# Fitting a nanobody to tRNA pseudouridine synthase A

A surface that mixes charged side chains, nonpolar patches and exposed backbone poses an awkward chemical problem: a binder must cover the greasy parts while compensating polar groups for the water they lose. This site on tRNA pseudouridine synthase A from Blochmanniella floridana was such a surface, built from strands and loops.

Target sequence: MQKLVLGVEYDGSMYCGWQKQKCVSSIQSCLEYALSKVSSESILVFCGGRTDSGVHALEQIVHFETQLKCSRSAWTLGVNCHLPNDICVRWVSEVDNSFHARFSAISRRYCYFIYNNRIRSAVFCKRVWSYSRFLDVNKMSKAAQYLLGENDFSVFRSSGSQSCSTNRNIYHLRVIRQGHYVVIDIRANAFLYRMVRNIVGSLVEVGCGNKPVTWILELLKNYRGSLNRITAPASGLYLVEIKYPRYYLFQK

Starting nanobody (VHH): QVQLQESGGGLVQAGGSLRLSCAASGTTLSIYVVGWYRQAPGKEREFVATIISNGYTAYADSVKGRFTISRDNAKNTVYLQMNSLKPEDTAVYYCAVEGPYDDDDDYWGQGTQVTVSS

The predicted pose of the binder on its target:
């Protein structure tokens, strides 16, 4: 029995998230099917960061165990032959048996893409958030600074979460404009249910001028019941990296 | 300016035990990956054990069942309990930390000598 790690890319727009569920399409079910076809085993996979319906990944990290010893091409090209075109195994690596895709992870990094233009993007409509009002990224950046470090992020959690703790540690949070695009780049130890999308929605309220910069601090420190904030669409959100201890060097 | 200070090394007979300590200043170890590494004369530095910020641990096969890594956040210290020591465990033991940030530097202690006599 050997343990393998996969780097997996997917466009999540046609899927009901990572997590396998009854009677719906999921990234997990597609990947388990493809792996099982290659190995002739019933394969179970574990990911480093579950993604919601419509959320994308440039590099989801997945581990599984198998008795089959075969080439790297079998686990990449061979598995990809059994996957839909919008899910792709990019690489495979052997890993120490102590590795766990979720529990060995140090941090997760997401990027959120906003197409900030009066006229929406047709070509990228499922892969960005088209936002028509001007966004002041300097104000958004100032507001984002209140979120750095360890805080109680319960105000940014959507209902349906079963997390034991609402404390998280945001290691970086950057807001950058490039042409018509506004990009939010965030890294934390972990995220609560819809936390990134709720943070982005709140930062956009500041950026468009509906709320002052200090509103973000008010939400975080002294929240007074439910506020009518926008949850940013899943289409703009990408899981871009999961960081692991150097001991688990992956041969990509 | 993270500084790491190892202690607890020394001379011990085969079958004995030692407890190494790695105390940190200039940072809080609770957010870091902390690892123990060792280097015997003429050999490459090798991994011994690690503890991740969430408490998950991993060990080299050569020390599994004999060594235990633990963390005391109140003392900002990581320990390596080494039991059933063998002459092959003789080495300089180093504490190292790696951070959760993209651009964090790795930090290493100066090392502590462990010598296991037969």
């Amino acid at each position: 029995m050997q343990k393998l790690v996969l780097g997996v890319e997917y466009d999540g727009s046609m899927y009901c998230g990572w997590q396998k569920q009854k009677c719906v399409s999921s990234i997990q079910s597609c990947l388990e099917y493809a792996l099982s076809k290659v190995s002739s085993e019933s394969i179970l996979v574990f990911c480093g960061g579950r993604t919601d319906s419509g959320v994308h990944a440039l590099e989801q990290i997945v581990h599984f165990e198998t008795q089959l010893k075969c080439s790297r091409s079998a686990w990449t090209l061979g598995v990809n032959c059994h996957l839909p075109n919008d899910i792709c195994v990019r690489w495979v690596s052997e890993v120490d048996n102590s590795f766990h895709a979720r529990f060995s992870a140090i941090s997760r990094r997401y990027c959120y893409f906003i197409y900030n233009n009066r006229i929406r993007s047709a070509v990228f409509c499922k892969r960005v958030w088209s936002y028509s009002r001007f966004l002041d990224v300097n104000k958004m950046s100032k507001a984002a600074q209140y979120l750095l470090g360890e805080n109680d992020f319960s105000v940014f959690r959507s209902s349906g979460s079963q997390s034991c703790s609402t404390n998280r540690n945001i290691y970086h949070l950057r807001v950058i404009r490039q042409g018509h695009y506004v990009v939010i780049d965030i890294r934390a130890n972990a995220f609560l249910y819809r936390m990134v999308r709720n943070i982005v929605g709140s930062l956009v309220e500041v950026g468009c001028g509906n709320k002052p910069v200090t509103w973000i601090l008010e939400l975080l420190k002294n929240y007074r019941g439910s506020l009518n904030r926008i949850t940013a669409p899943a289409s703009g959100l990408y899981l871009v990296e999961i960081k692991y201890p150097r001991y688990y060097l992956f041969q990509k | 300016q993270v500084q790491l200070q190892e202690s607890g090394g020394g001379l011990v007979q085969a079958g004995g035990s030692l407890r190494l300590s790695c105390a940190a200043s200039g940072t809080t170890l609770s957010i870091y990956v902390v690892g123990w590494y060792r280097q015997a004369p003429g050999k490459e530095r090798e991994f011994v054990a690690t503890i991740i910020s969430n408490g998950y641990t991993a060990y080299a096969d050569s020390v599994k069942g004999r060594f235990t890594i633990s963390r005391d956040n109140a003392k900002n210290t990581v320990y390596l309990q080494m039991n059933s020591l063998k002459p092959e465990d003789t080495a300089v033991y180093y504490c190292a930390v790696e951070g959760p940030y993209d651009d964090d530097d790795d930090y290493w202690g100066q090392g502590t000598q462990v010598t296991v006599s037969s």

Residues are numbered sequentially along each chain, rather than by an antibody convention. All structures and binding changes came from computational prediction, and none was measured.

In the starting model, the binder's CDR2 lay along the target loop from Ser98 to Ser104, while CDR1 touched target Ile106 and Pro245. CDR3 reached from target Tyr171 and Arg187 across to Lys243 and Arg246. Each variant was compared with the parent sequence, meaning the best design up to that point, and all mutations were in the binder.

## 1. Y59R/G99R

The predicted effect of Y59R/G99R on binding was a reduction. Binder Tyr59, in CDR2, had made no steady contact, whereas Gly99, in CDR3, had hydrogen-bonded through its backbone to target Lys243. The variant could not be placed reliably on the target. A long cation may have been unwelcome near that lysine, but the two mutations were not separated.

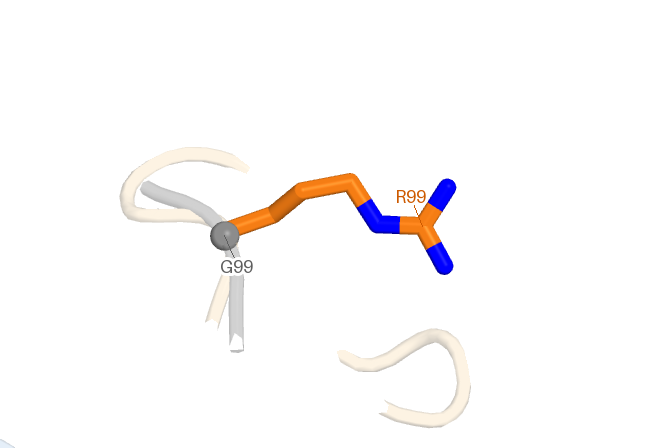
G99R is shown with the old residue in gray and the new in orange; target residues, blue in these close-ups, are too distant to appear here. Throughout, dashed lines are the polar contacts of just the one model drawn; only those that persist from model to model count as bonds in the text.

## 2. V33T/A58G

The V33T/A58G variant's modelled grip was looser than before. Binder Val33, in CDR1, had rested against target Ile106 and Pro245, while Ala58, in CDR2, only grazed target Ser98 and Tyr248. No dependable binding mode emerged. Threonine resembles valine in shape but brings a hydroxyl, possibly a poor match for those nonpolar neighbors; glycine may also have loosened CDR2.

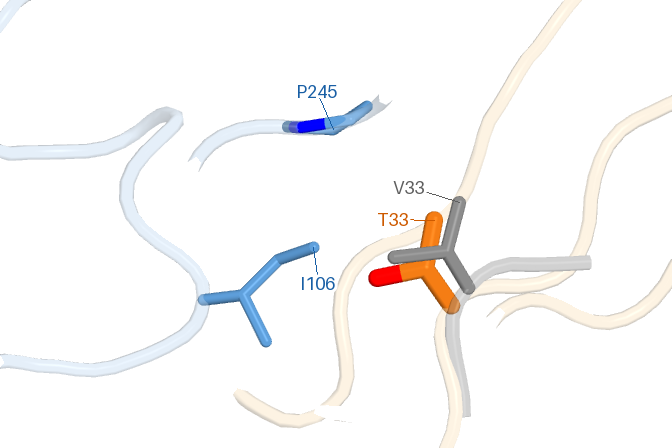
V33T is shown with target Ile106 and Pro245.

## 3. V33Y/P100Q

With V33Y/P100Q, the binder was expected to bind less tightly, and its position became uncertain. Tyrosine may have been too large for the spot binder Val33 occupied. In CDR3, Pro100 had lain against target Tyr171, and glutamine gave up both proline's ring and its restraint on the backbone. Either mutation could have been responsible.

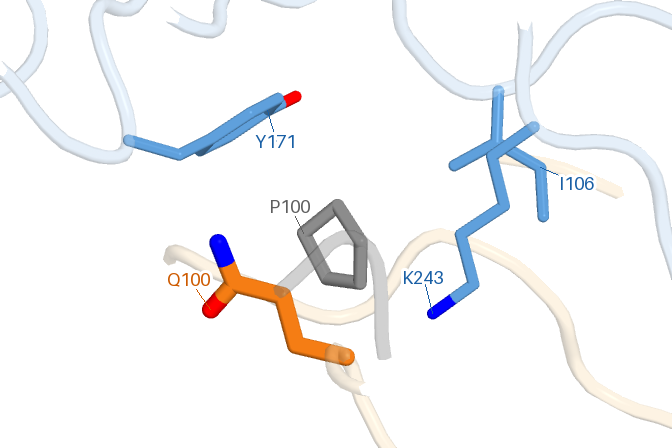
P100Q, laid onto the earlier design's pose, is shown with target Ile106, Tyr171 and Lys243.

## 4. P100M/D102W

Following P100M/D102W, the binder was predicted to bind more weakly. Besides replacing the proline beside target Tyr171, this removed binder Asp102, which had formed a salt bridge with target Arg187 despite lying near the like-charged Glu241. The model found no convincing arrangement, so there was no evidence that either larger side chain made substitute contacts.

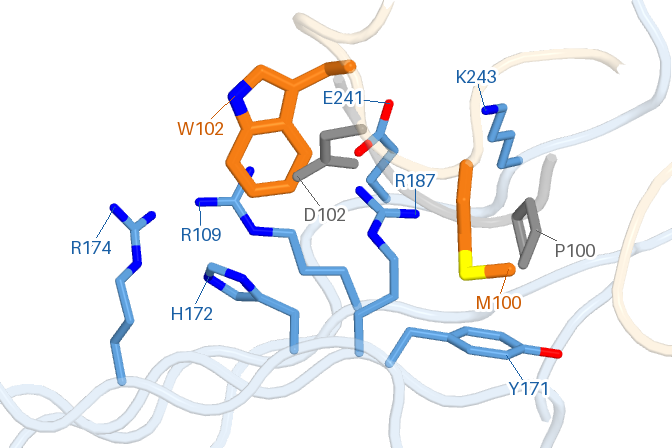
P100M/D102W is shown with target residues including Tyr171, Arg187, Glu241 and Lys243.

## 5. I31V/Y101N

I31V/Y101N likely made the nanobody a looser binder than the parent sequence. Binder Ile31, in CDR1, had only brushed target Asn169. Tyr101, in CDR3, had packed against target Tyr171 and hydrogen-bonded through its backbone to Lys243. The variant's placement was unresolved. Asparagine cannot supply an aromatic face, a plausible cost, although the trimming at position 31 may have mattered too.

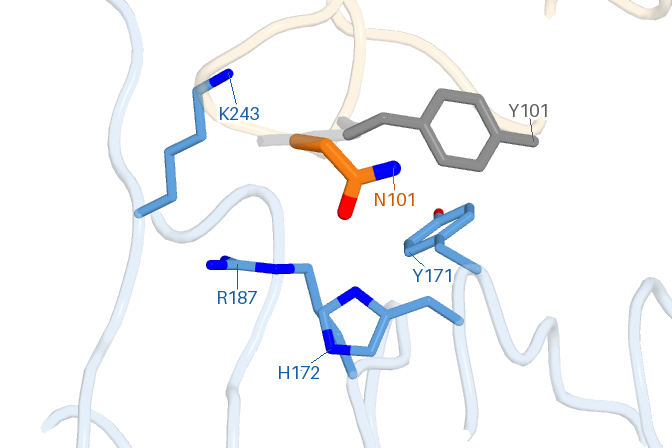
Y101N is shown with target Tyr171, His172, Arg187 and Lys243.

## 6. I31T

The computed effect of I31T on binding was a reduction. This exchanged a nonpolar side chain for a smaller, polar one, and the complex could no longer be modelled with confidence. Binder Ile31's faint contact with target Asn169 did not explain the result.

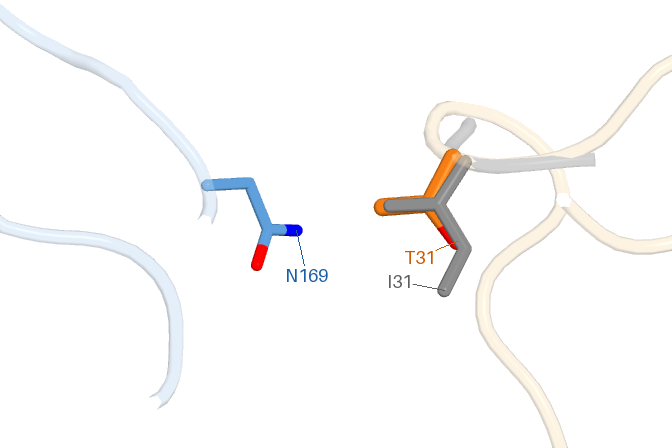
I31T is shown with target Asn169.

## 7. Y56K

The Y56K variant's predicted grip was looser than the parent's. Binder Tyr56, in CDR2, had hydrogen-bonded to the backbone of target Ser98 and nestled against His100, Phe103 and Ser104. With lysine, no trustworthy pose was found. This single mutation suggested that the target loop suited a flat ring with a polar tip better than a flexible, charged chain.

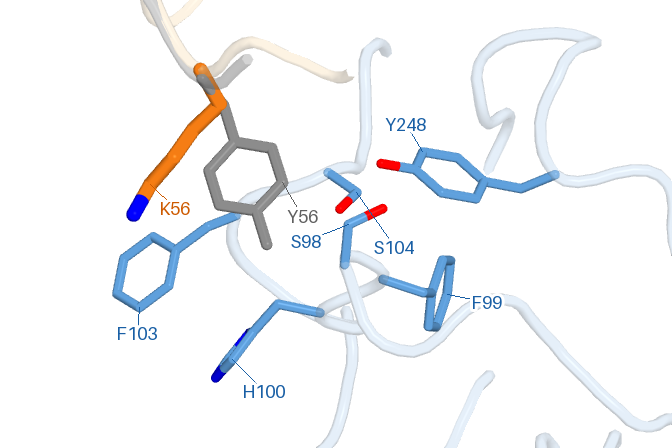
Y56K is shown with target residues including Ser98, His100, Phe103 and Ser104.

## 8. G99S/D104G

With G99S/D104G, the binder was expected to bind much more tightly. Binder Ser99 kept the backbone hydrogen bond to target Lys243, and position 104, also in CDR3, had no steady contact before or after. The gains appeared at binder Asp102, which now hydrogen-bonded to target His172 and packed against Arg187.

Perhaps moving a glycine and removing a charge let the loop settle differently, though neither mutation could be credited alone. This variant became the parent sequence.

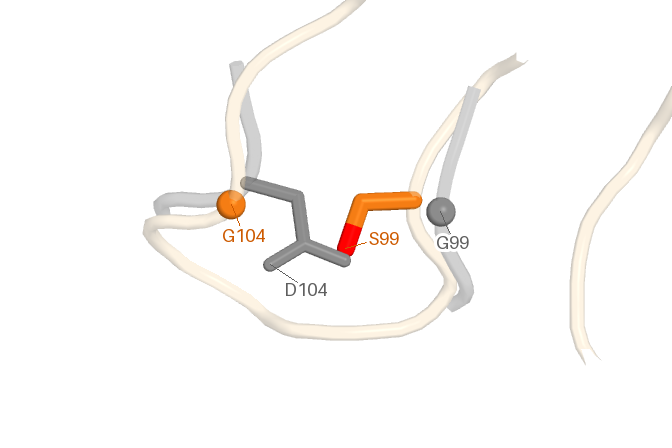
G99S/D104G is shown, with no target residue close enough to be drawn.

## 9. V33D/S99D

Following V33D/S99D, predicted binding was far weaker, with no credible placement on the target. A carboxylate at binder position 33 would have faced nonpolar target Ile106 and Pro245, with little to repay its loss of water. Binder Ser99 had reached target Lys243 through its backbone, so an acidic side chain there was not guaranteed a salt bridge.

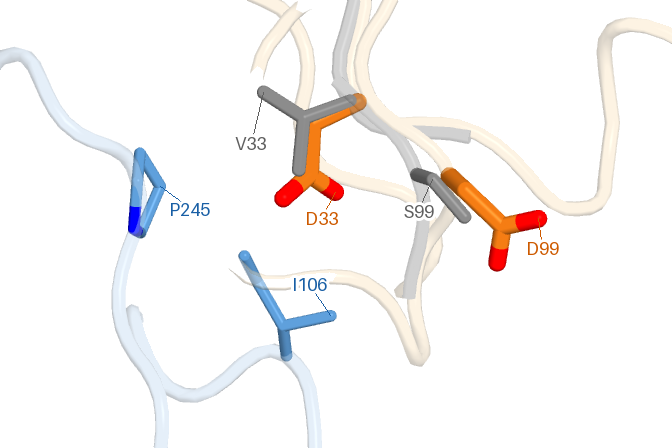
V33D/S99D, laid onto the earlier design's pose, is shown with target Ile106 and Pro245.

## 10. V33G/Y56I

V33G/Y56I likely made the nanobody a much looser binder, and left its orientation in doubt. Glycine offered no side chain to target Ile106 and Pro245. Isoleucine lacked the hydroxyl for bonding to the target's Ser98 backbone and the ring that had met Phe103 and Ser104. Two contact regions were disturbed together, so their costs could not be distinguished.

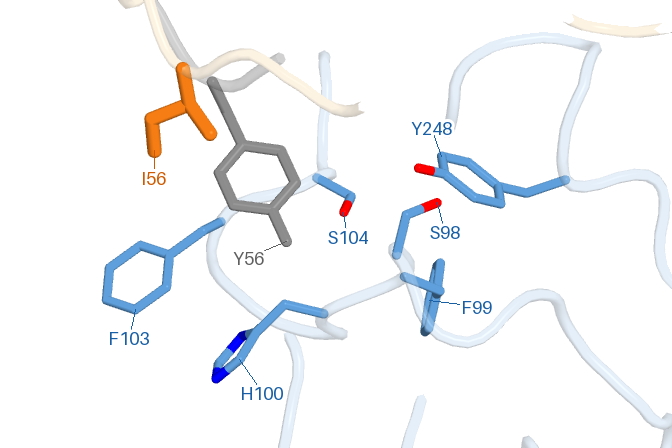
Y56I is shown with target residues including Ser98, Phe103 and Ser104.

## 11. N54D/Y101M

The predicted effect of N54D/Y101M on binding was a large reduction. Binder Asn54, in CDR2, had hydrogen-bonded to the backbone of target Phe103. If its amide was the donor, aspartate could not take over. Methionine meanwhile removed the binder's aromatic partner for target Tyr171. No reliable complex remained to test either explanation.

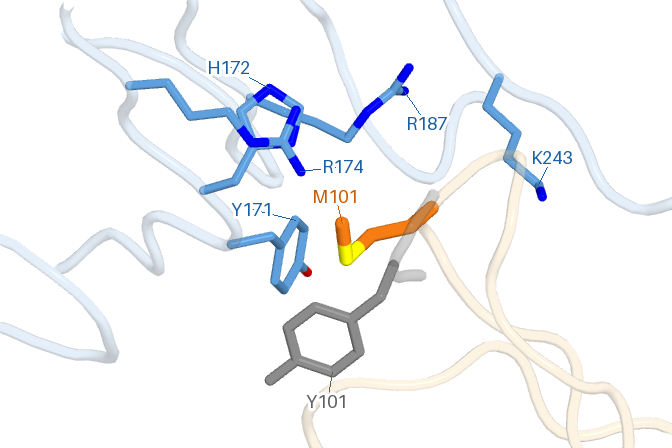
Y101M is shown with target residues including Tyr171, His172 and Lys243.

## 12. Y56I/P100V

The Y56I/P100V variant's modelled grip was far looser than before. Binder Val100 still met target Tyr171, but Ile56 retained only target Phe103, losing Ser104 and the hydrogen bond to Ser98. Binder Asp102 also lost its bond to target His172 and its packing against Arg187.

New contacts did not compensate: binder Ala58 met target Tyr247, while binder Lys64 and Asp102 formed salt bridges with target Asp96 and Arg109, respectively. The losses again suggested that tyrosine suited position 56, although valine may have altered CDR3.

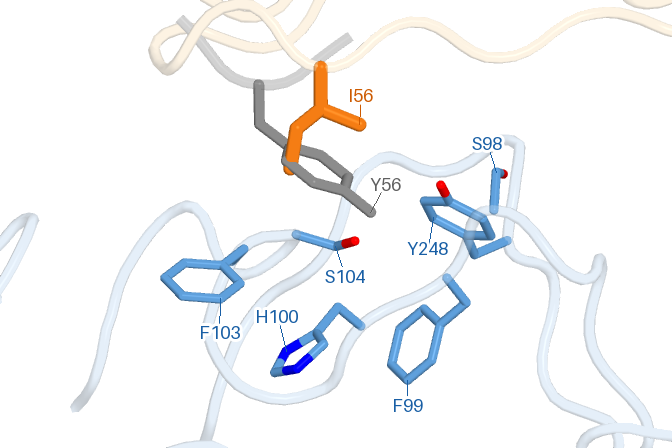
Y56I is shown with target residues including Ser98, Phe103 and Ser104.

## 13. D102Y

With D102Y, the binder was expected to bind far less tightly. In the parent, binder Asp102 had hydrogen-bonded to target His172 and formed salt bridges with Arg174 and Arg187, apparently outweighing repulsion from Glu241. Neutral tyrosine could not preserve those charge pairs, and in this sequence the model settled on no clear alternative.

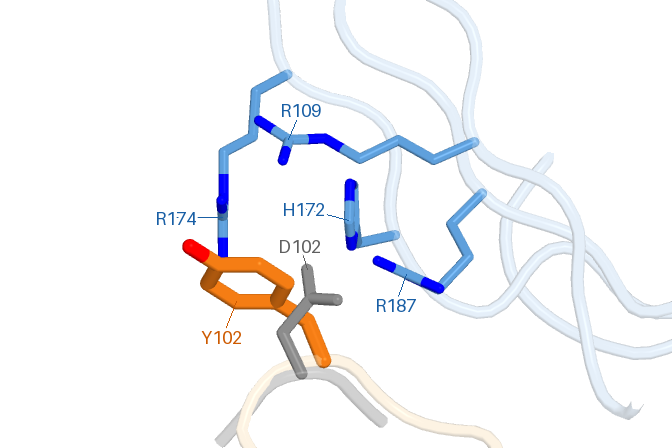
D102Y is shown with target Arg109, His172, Arg174 and Arg187.

## 14. I31T

Following I31T, now in the G99S/D104G background, the binder was predicted to bind more weakly. Like isoleucine, binder Thr31 only skimmed target Asn169 and Tyr171. Its hydroxyl found no partner on the target, but the essentially unchanged contacts left the decline unexplained.

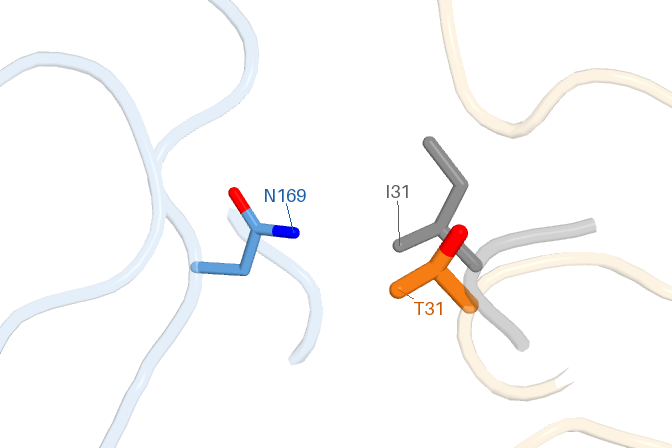
I31T is shown beside target Asn169.

## 15. V33A/D102Y

V33A/D102Y likely made the nanobody a tighter binder than the parent sequence. The pose shifted. Binder Ala33 kept target Ile106 but released Pro245. Binder Tyr102 left aspartate's partners, packed against target Glu241 and Lys243, and hydrogen-bonded to the backbones of Ile242 and Tyr244; its own backbone bonded to Arg246.

Binder Ile31 now lay against target Asn169 and made a backbone hydrogen bond to Tyr171. Binder Glu98 reached target Ile106, while Tyr101 lost its backbone bond to Lys243. Since D102Y alone had fared badly, the smaller alanine probably allowed a shift that accommodated the ring. Both mutations were carried forward in the new parent sequence.

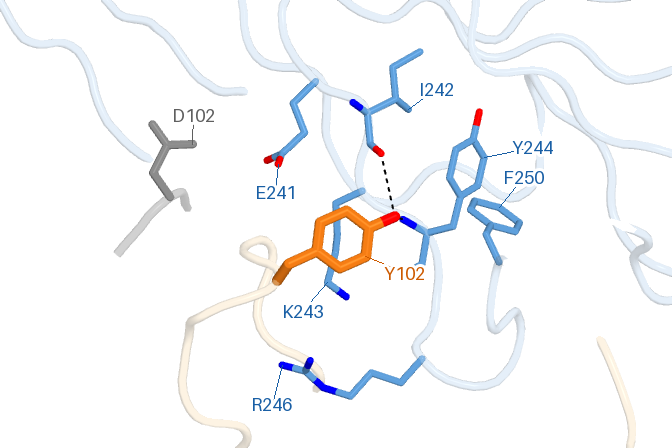
D102Y, with the old binder laid onto the new pose, is shown with target residues including Glu241, Ile242, Lys243 and Tyr244.

## 16. Y102D

The computed effect of Y102D on binding was a large reduction. Restored binder Asp102 paired with target Arg187 but again lay near Glu241, and tyrosine's contacts disappeared. Binder Tyr101 regained its backbone bond to target Lys243 but lost a hydrogen bond to His172, while binder Glu98 lost a salt bridge with Lys243. Alanine at position 33 was therefore insufficient: the preceding gain appeared to require both mutations.

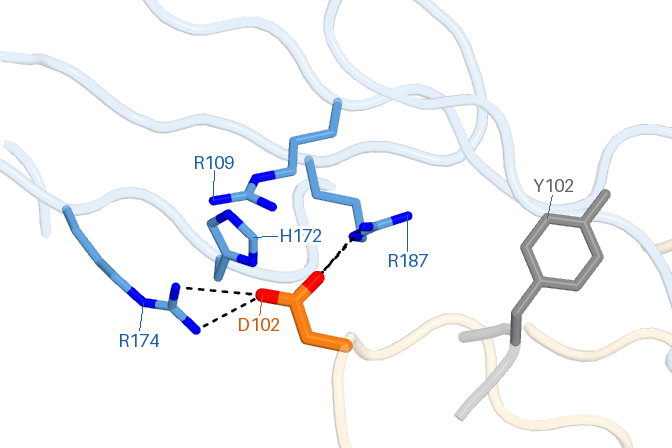
Y102D, with the old binder laid onto the new pose, is shown with target Arg109, His172, Arg174 and Arg187.

## 17. I31T

The I31T variant's predicted grip, in the V33A/D102Y background, was tighter than before. Binder Thr31 kept the packing against target Asn169 and the backbone bond to Tyr171, while adding a hydrogen bond to Asn169 and contact with Glu150. Binder Thr28 and Ser30 gained hydrogen bonds to target Glu150, and binder Ser53 to target Asn189.

The shifted pose had probably brought position 31 close enough for a hydroxyl to be useful, which would explain why the same mutation had lost twice before. It was retained.

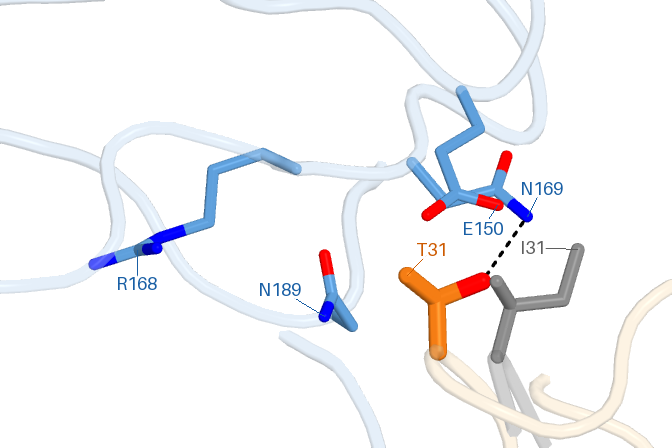
I31T is shown with target Glu150, Arg168, Asn169 and Asn189.

## What the predictions favored at this site

The best design carried I31T/V33A/G99S/D102Y/D104G. It had a confidently modelled interface and was predicted to bind far better than the start.

Final sequence: QVQLQESGGGLVQAGGSLRLSCAASGTTLSTYAVGWYRQAPGKEREFVATIISNGYTAYADSVKGRFTISRDNAKNTVYLQMNSLKPEDTAVYYCAVESPYYDGDDYWGQGTQVTVSS

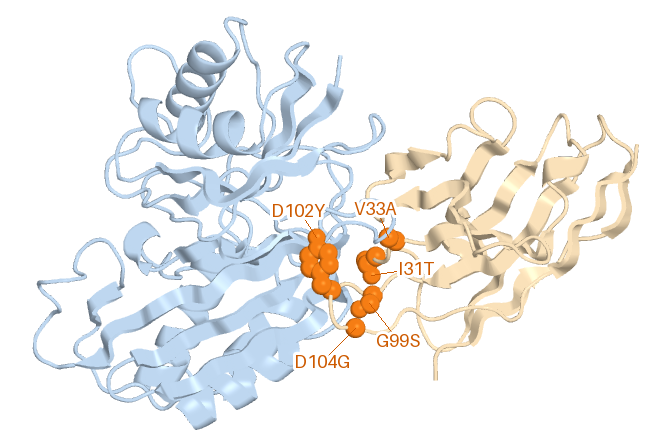
The whole final complex is shown with the target pale blue, the binder pale orange and the changed side chains as orange spheres.

The predictions favored aromatic side chains with polar tips at the binder's main contacts: Tyr56 against the target's Ser98 to Ser104 loop, Tyr101 beside target Tyr171 and His172, and Tyr102 along target Glu241 to Tyr244. Tyr102 was favored only together with a small, nonpolar Ala33 facing target Ile106; with Val33, aspartate was preferred. After the shift, Thr31 and its hydroxyl-bearing neighbors suited target Glu150 and Asn169.

In CDR3, the favored loop combined Ser99 and Gly104 with the original Pro100. Binder Glu98 and Asp106 supplied negative charge to target Arg246, and Glu98 also to Lys243. Binder Phe47 and Ile52 provided nonpolar packing against target Tyr247 and Pro245, respectively, while Asn54 bonded to the Phe103 backbone. Of these supporting residues, Phe47, Ile52, Glu98 and Asp106 were never varied.

The predictions argued against lysine at binder position 56 and, more tentatively because the mutations came in pairs, against isoleucine there, polar or bulky residues or glycine at 33, charge at 99, and replacing Asn54, Pro100 or Tyr101. Above all, they favored choosing positions 31, 33 and 102 together, since a side chain that was a liability in one pose could be an asset in another.